Biochemist: Which surface of the target does the binder cover? The target is a HAD family hydrolase from a Candidatus Bathyarchaeota archaeon, possibly just one domain of it.

Target sequence: MKIGFDLDGVLCDTDMNFLRLLERVPPFQDDLEKMMEFEVWYFNERKPLLNPENFMSEGDEYYIITGRDNRFHGEVTEMWCRKFTPNAKGVYCVGEYPKPVEEGKAKKIVELGLDVYIDDHPVTVKKLRATLPSHVKVIQYGGRWIK

Starting binder, a 68-residue minibinder: MSLEDFRKEVKEAVSKSSVEEIQDFRYLIDRVKALILNIEDEELKKRLLKYMREAVDYIVENPDKVLQ

Modelled complex:
């Protein structure tokens, strides 16, 4: 089986509400470069929440599909995953700031032929269920752990 | 509920509970600052600490703008 995992809030302890609040205040609200610099450091410091292999049977493969933007956060995401999810068959940052992430996630899920995708964000899960082929199982999991 | 009624409720809630909500956010920033203090690159550490101080100062001085 081919399984996709979101990263932030599923495999690592990123607090997305904290980041969204920070980007609305100085010095970040008017300075994308400062926000991106902070996020590179912040993402590098995230603690792992789960081992993806705990969700898998023998012979299953897993991929990481995250709404992070590859232009800004691809390198830090690759480094983190090399350390904590080294058996991932691929790591894909599909975000295109400031666009919503759901389209990029859906495209990659279909491209890779995933059977299952795991994401903590209820709006993302709802949108993916509405747009993906019916055989793809989208599972809501994570956040502050099981919502 | 109208949009105007909703905005009025938010402003009243911010006014009455802003201290606790601001303290929760400042607590989270202080935890993040503790992580920043472990940075070996002194110039990066100084920049990130400055960013966090500016954010905290703004939130303390402008609670109604932050919490809406």

Structural biologist: It covers a largely hydrophobic patch formed by the target's helical residues F18, L21, F38 and W41 and a loop running from V25 to F28, with the acidic D15 and E37 alongside. The binder meets it mainly with helices 2 and 3. All the structures and binding outcomes here are computed, and none is measured.

Biochemist: What does F25L + L28R + Y51W do to the starting binder?

Structural biologist: It is predicted to be beneficial and becomes the running best. In helix 2, L25 keeps the target's F18 and L21 and adds L22, while R28 adds a salt bridge to the target's D15, which leucine could only lean against. In helix 3, W51 still meets the target's P27, F28 and K34, trading tyrosine's hydrogen bond to E37 for packing. Charge pairing and a broader ring may both help, but no edit can be credited alone.

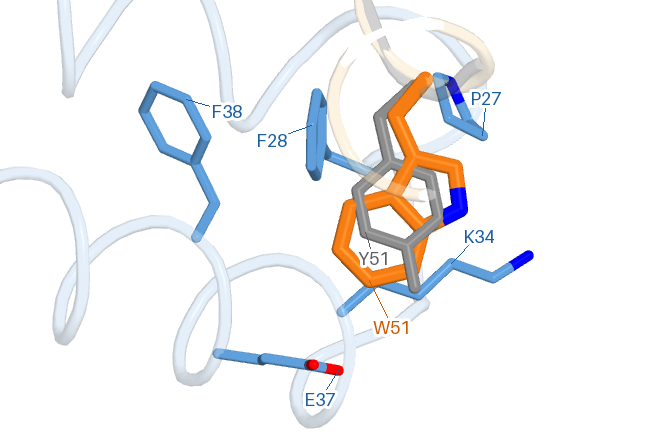
Y51W beside target P27, F28, K34, E37 and F38, with the old side chain gray, the new one orange and target residues blue. These views use one predicted model apiece and draw its polar contacts as dashes; the discussion ignores those that don't recur across predictions.

Biochemist: What about E54Q, in helix 3?

Structural biologist: It is predicted to be neutral, so the running best stays. The pose shifts, but glutamine rests against the target's P27 as glutamate does, suggesting that the charge is dispensable.

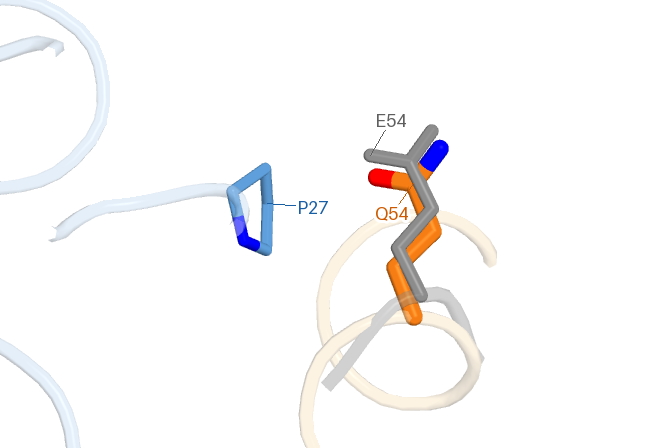
E54Q beside target P27.

Biochemist: And L25Y + W51Q?

Structural biologist: That design is predicted to bind far worse and is dropped. The model cannot place it reliably, so there are no new contacts to read. Losing the ring that meets the target's P27 and F28 could be responsible, as could a bulkier, more polar residue by its F18 and L21.

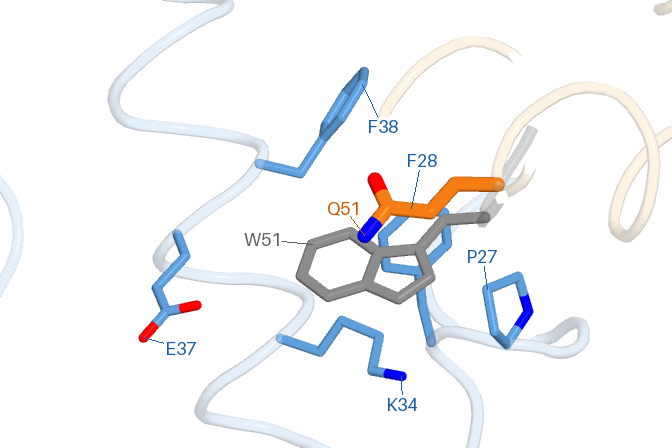
W51Q with target P27, F28, K34, E37 and F38.

Biochemist: How does R28L + I39V + E54A fare?

Structural biologist: The combination is predicted to be deleterious and is not kept. L28 still touches the target's D15 and F18 but cannot form the salt bridge. V39, in the loop after helix 2, keeps the target's W41, and A54 keeps its P27. The pose shifts, and binder L25, I29 and M52 each lose a hydrophobic partner. The missing bridge is a plausible cause, though not an isolated one.

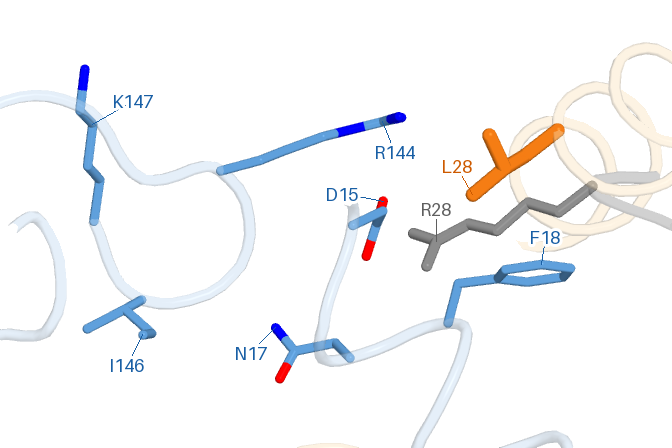
R28L with target residues including D15, F18 and K147.

Biochemist: What happens with W51V alone?

Structural biologist: Predicted binding is far worse, and tryptophan stays. No dependable binding arrangement emerges. Valine is hydrophobic but probably too small to span the target's P27, F28, K34 and E37.

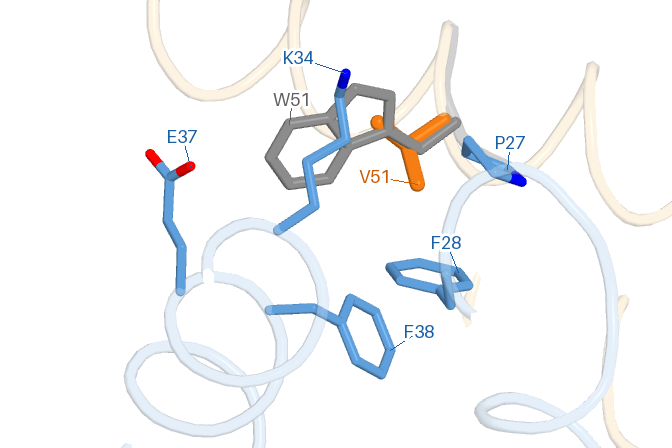
W51V among target P27, F28, K34, E37 and F38.

Biochemist: What about L35H + E54L?

Structural biologist: The pair is predicted to bind worse and is set aside. H35, in helix 2, still lies against the target's W41, and L54 against its P27. Binder F6 and I29 even pick up the target's Y141 and F18, respectively, so the contacts do not explain the decline.

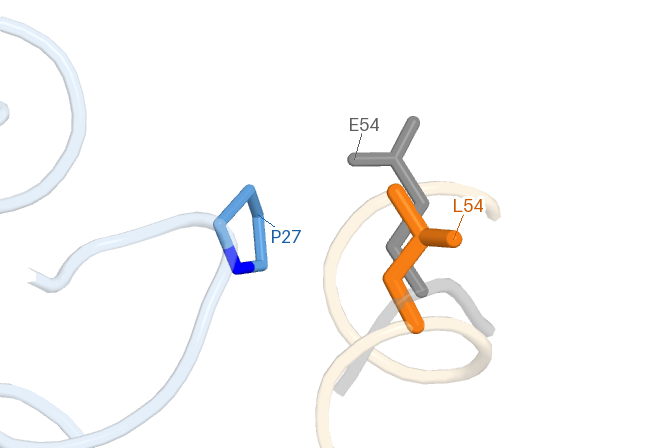
E54L next to target P27.

Biochemist: And I29Y + L35F + L48I?

Structural biologist: This is predicted to be strongly deleterious, leaving the running best unchanged. In the running best, I29 touches the target's L22, L35 its W41, and L48, from helix 3, its F38 and W41. The variant has no trustworthy placement. The added rings and altered branching might disrupt that fit, but their effects cannot be separated.

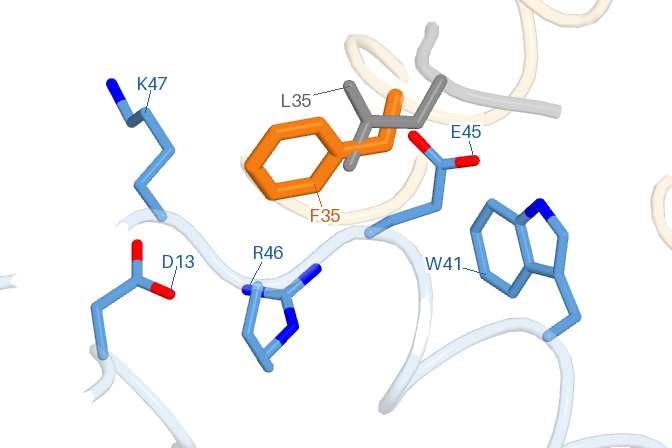
L35F with target residues including W41, E45 and R46.

Biochemist: What does E21I do in helix 2?

Structural biologist: It is predicted to be neutral and is not adopted. Glutamate only grazes the target's L21, whereas isoleucine settles against it. That extra hydrophobic contact apparently adds little.

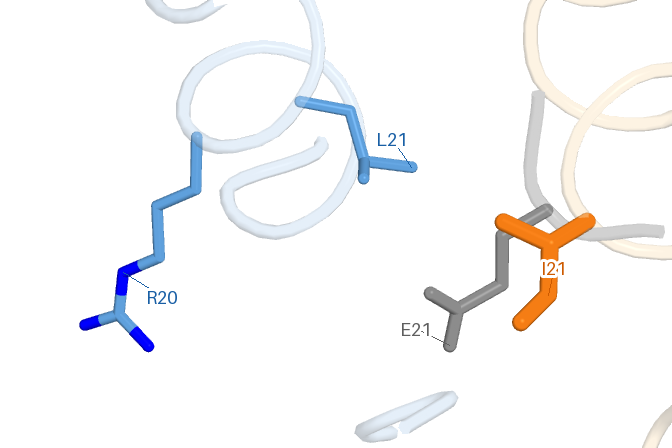
E21I near target R20 and L21.

Biochemist: And I29L?

Structural biologist: Predicted binding is about the same, so isoleucine stays. Leucine meets the target's F18 instead of L22, while binder L25 loses F18. The contacts seem to be redistributed without a net gain.

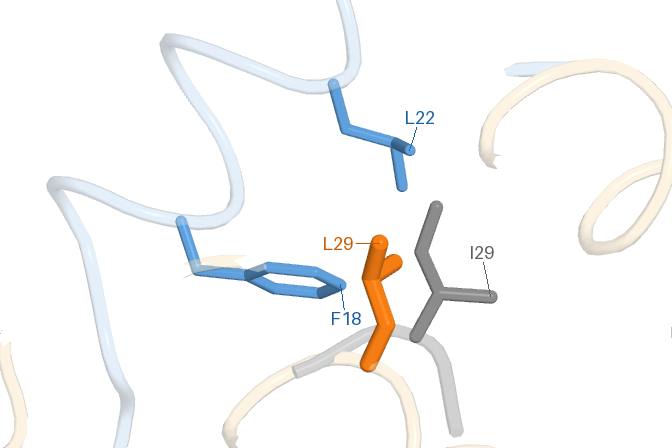
I29L with target F18 and L22.

Biochemist: How about L25Y + I36Q + L48M?

Structural biologist: The design is predicted to bind worse and is discarded. It adopts a different pose, in which Y25 has no lasting target contact. Position 36, in helix 2, leaves the target's W41 for V40, E75 and V76, hydrogen bonding to the V76 backbone. M48 keeps the target's F38 and W41 and adds E37. The new contacts presumably do not make up for the lost hydrophobic ones.

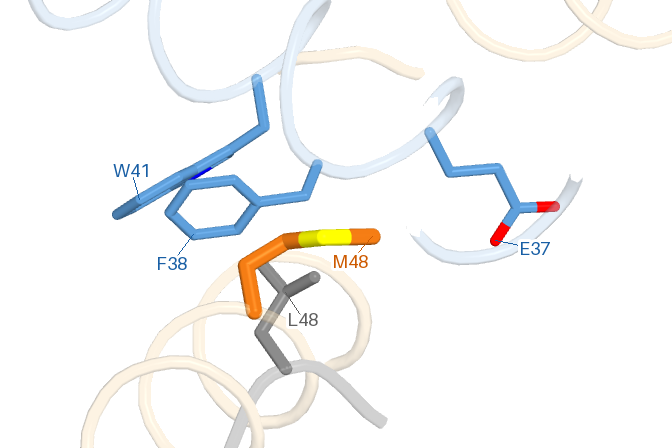
L48M against target E37, F38 and W41.

Biochemist: What does I39Y do?

Structural biologist: It is predicted to be deleterious, and isoleucine is retained. Tyrosine keeps the target's W41 and reaches its E45, but the pose shifts. Accommodating the larger ring may cost more than the added contact returns.

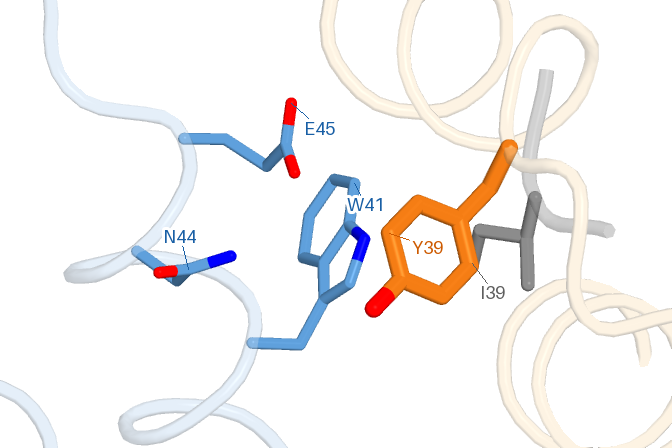
I39Y near target W41, N44 and E45.

Biochemist: And W51I?

Structural biologist: It is predicted to bind far worse and is rejected. As with valine, the model finds no convincing placement. I infer that a branched aliphatic side chain cannot replace a broad ring between the target's P27 and E37.

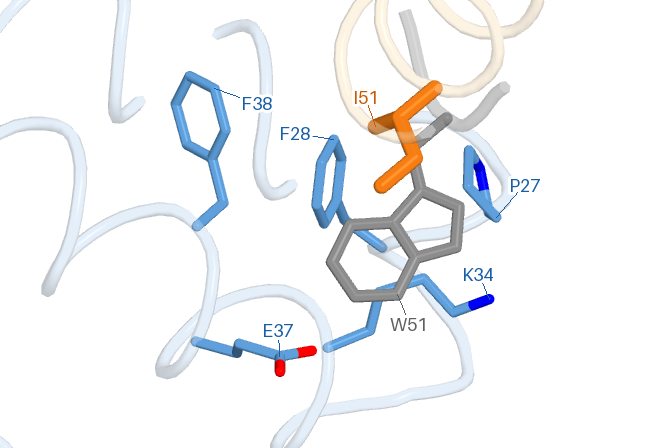
W51I with target P27, F28, K34, E37 and F38.

Biochemist: What about Y27E, in helix 2?

Structural biologist: This edit is predicted to be beneficial and joins the running best. Neither side chain keeps a regular contact with the target. The pose shifts, with binder I29 moving from the target's L22 to F18, V66 gaining its L21, and M52 losing its F28. Any benefit seems indirect, and these contacts leave it unexplained.

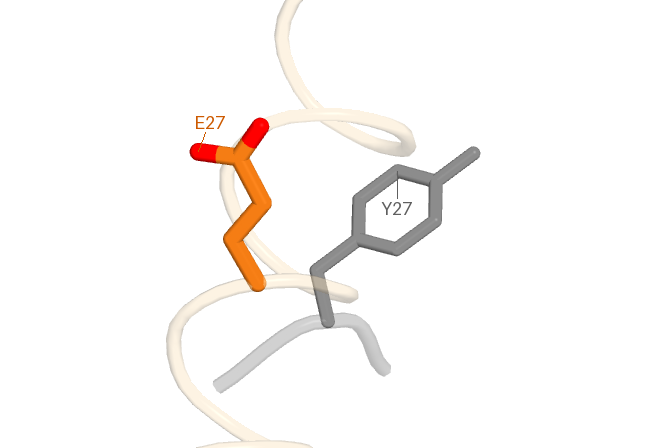
Y27E, with no target residue close enough to draw.

Biochemist: How does E20K + A55L fare?

Structural biologist: The pair is predicted to bind better, and both edits are carried forward. Position 20, in helix 2, has no persistent target contact either way. In helix 3, A55 only brushes the target's L22 and its V25 to F28 loop, while L55 sits against L22. Binder M52 regains the target's F28, and K65 makes a backbone hydrogen bond with its R24. Leucine may fill spare room, although the charge reversal could also contribute.

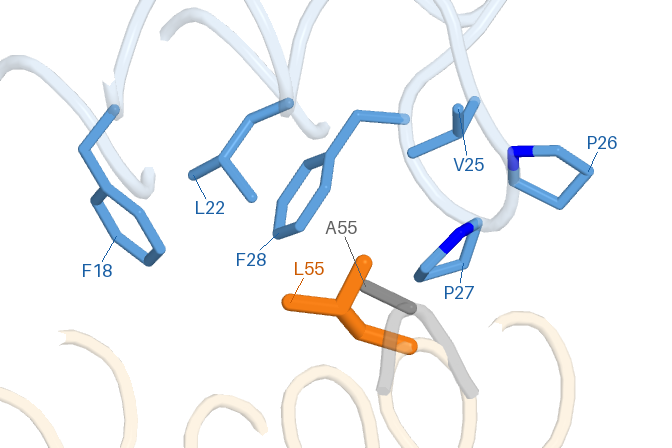
A55L with target F18, L22 and the loop from V25 to F28.

Biochemist: And E54I?

Structural biologist: It is predicted to be strongly deleterious, so glutamate stays. Isoleucine adds the target's F28 to P27, and binder L55 gains the target's L21. However, binder M52 loses the target's F28 and F38, and I29 loses its F18. The new contacts may come at the expense of more useful packing.

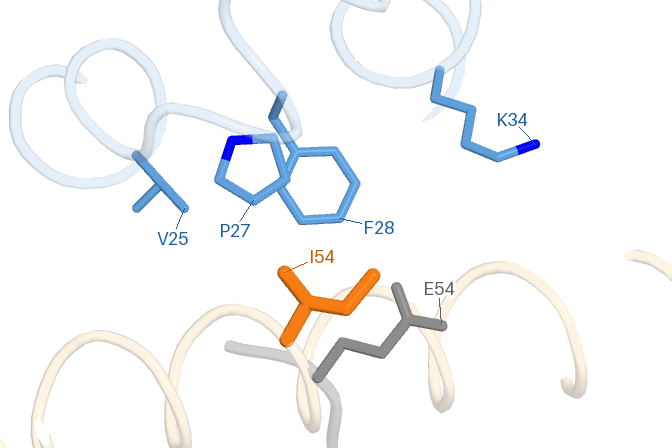
E54I near target V25, P27, F28 and K34.

Biochemist: What does D5E do in helix 1?

Structural biologist: It is predicted to be neutral and is not taken up. Both residues are acidic, and neither engages the target consistently.

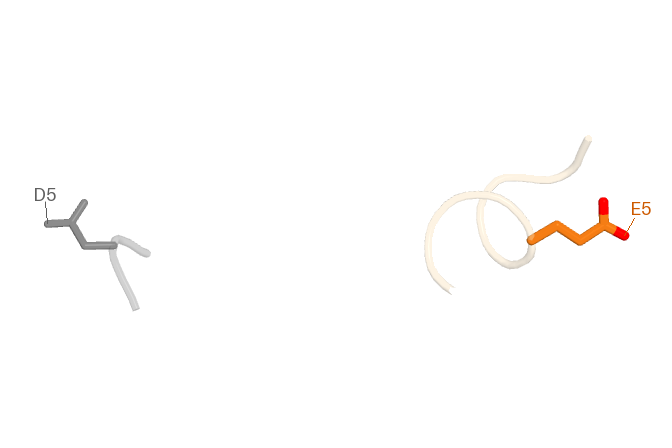
D5E, with the old binder laid onto the new pose and no target residue near enough to draw.

Biochemist: And L35E?

Structural biologist: Predicted binding is essentially unchanged, so leucine stays. Glutamate keeps the target's W41 and forms a salt bridge with its R46, but also approaches the like-charged target D13, while binder I29 loses the target's F18. The gains and costs may cancel.

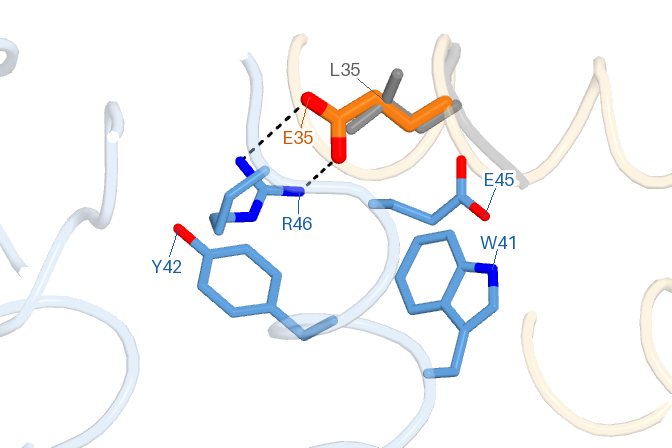
L35E with target W41, Y42, E45 and R46.

Biochemist: Which design comes out best overall?

Structural biologist: The one carrying E20K + F25L + Y27E + L28R + Y51W + A55L. It is predicted to bind far better than the start, with a confidently modelled interface.

Final binder: MSLEDFRKEVKEAVSKSSVKEIQDLRERIDRVKALILNIEDEELKKRLLKWMRELVDYIVENPDKVLQ

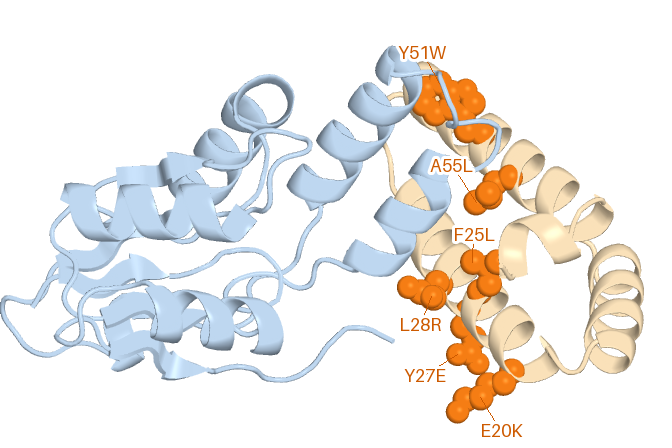
The final complex, with the target pale blue, the binder pale orange and side chains that differ from the start as orange spheres.

Biochemist: So what does this target want from a binder?

Structural biologist: The predictions favor aliphatic side chains over its hydrophobic patch. Binder L25, I29 and V32 cover the target's F18, while V32, L35, I36, I39 and L48 surround its W41. Binder M52 meets the target's F28 and F38, and L55 its L22. Position 51 favors a large aromatic ring, with tryptophan against the target's F28, K34 and E37. The best design also pairs binder R28 and R47 with the target's D15 and E37, respectively, though neither bridge is tested alone.

Position 54 does best with glutamate or glutamine, and glutamate is preferred to tyrosine at 27. The predictions argue against valine or isoleucine at 51, isoleucine at 54 and tyrosine at 39. Tyrosine at 25 is also suspect, though it appears only alongside other edits. An added contact is not enough in itself, especially when neighboring residues lose their packing.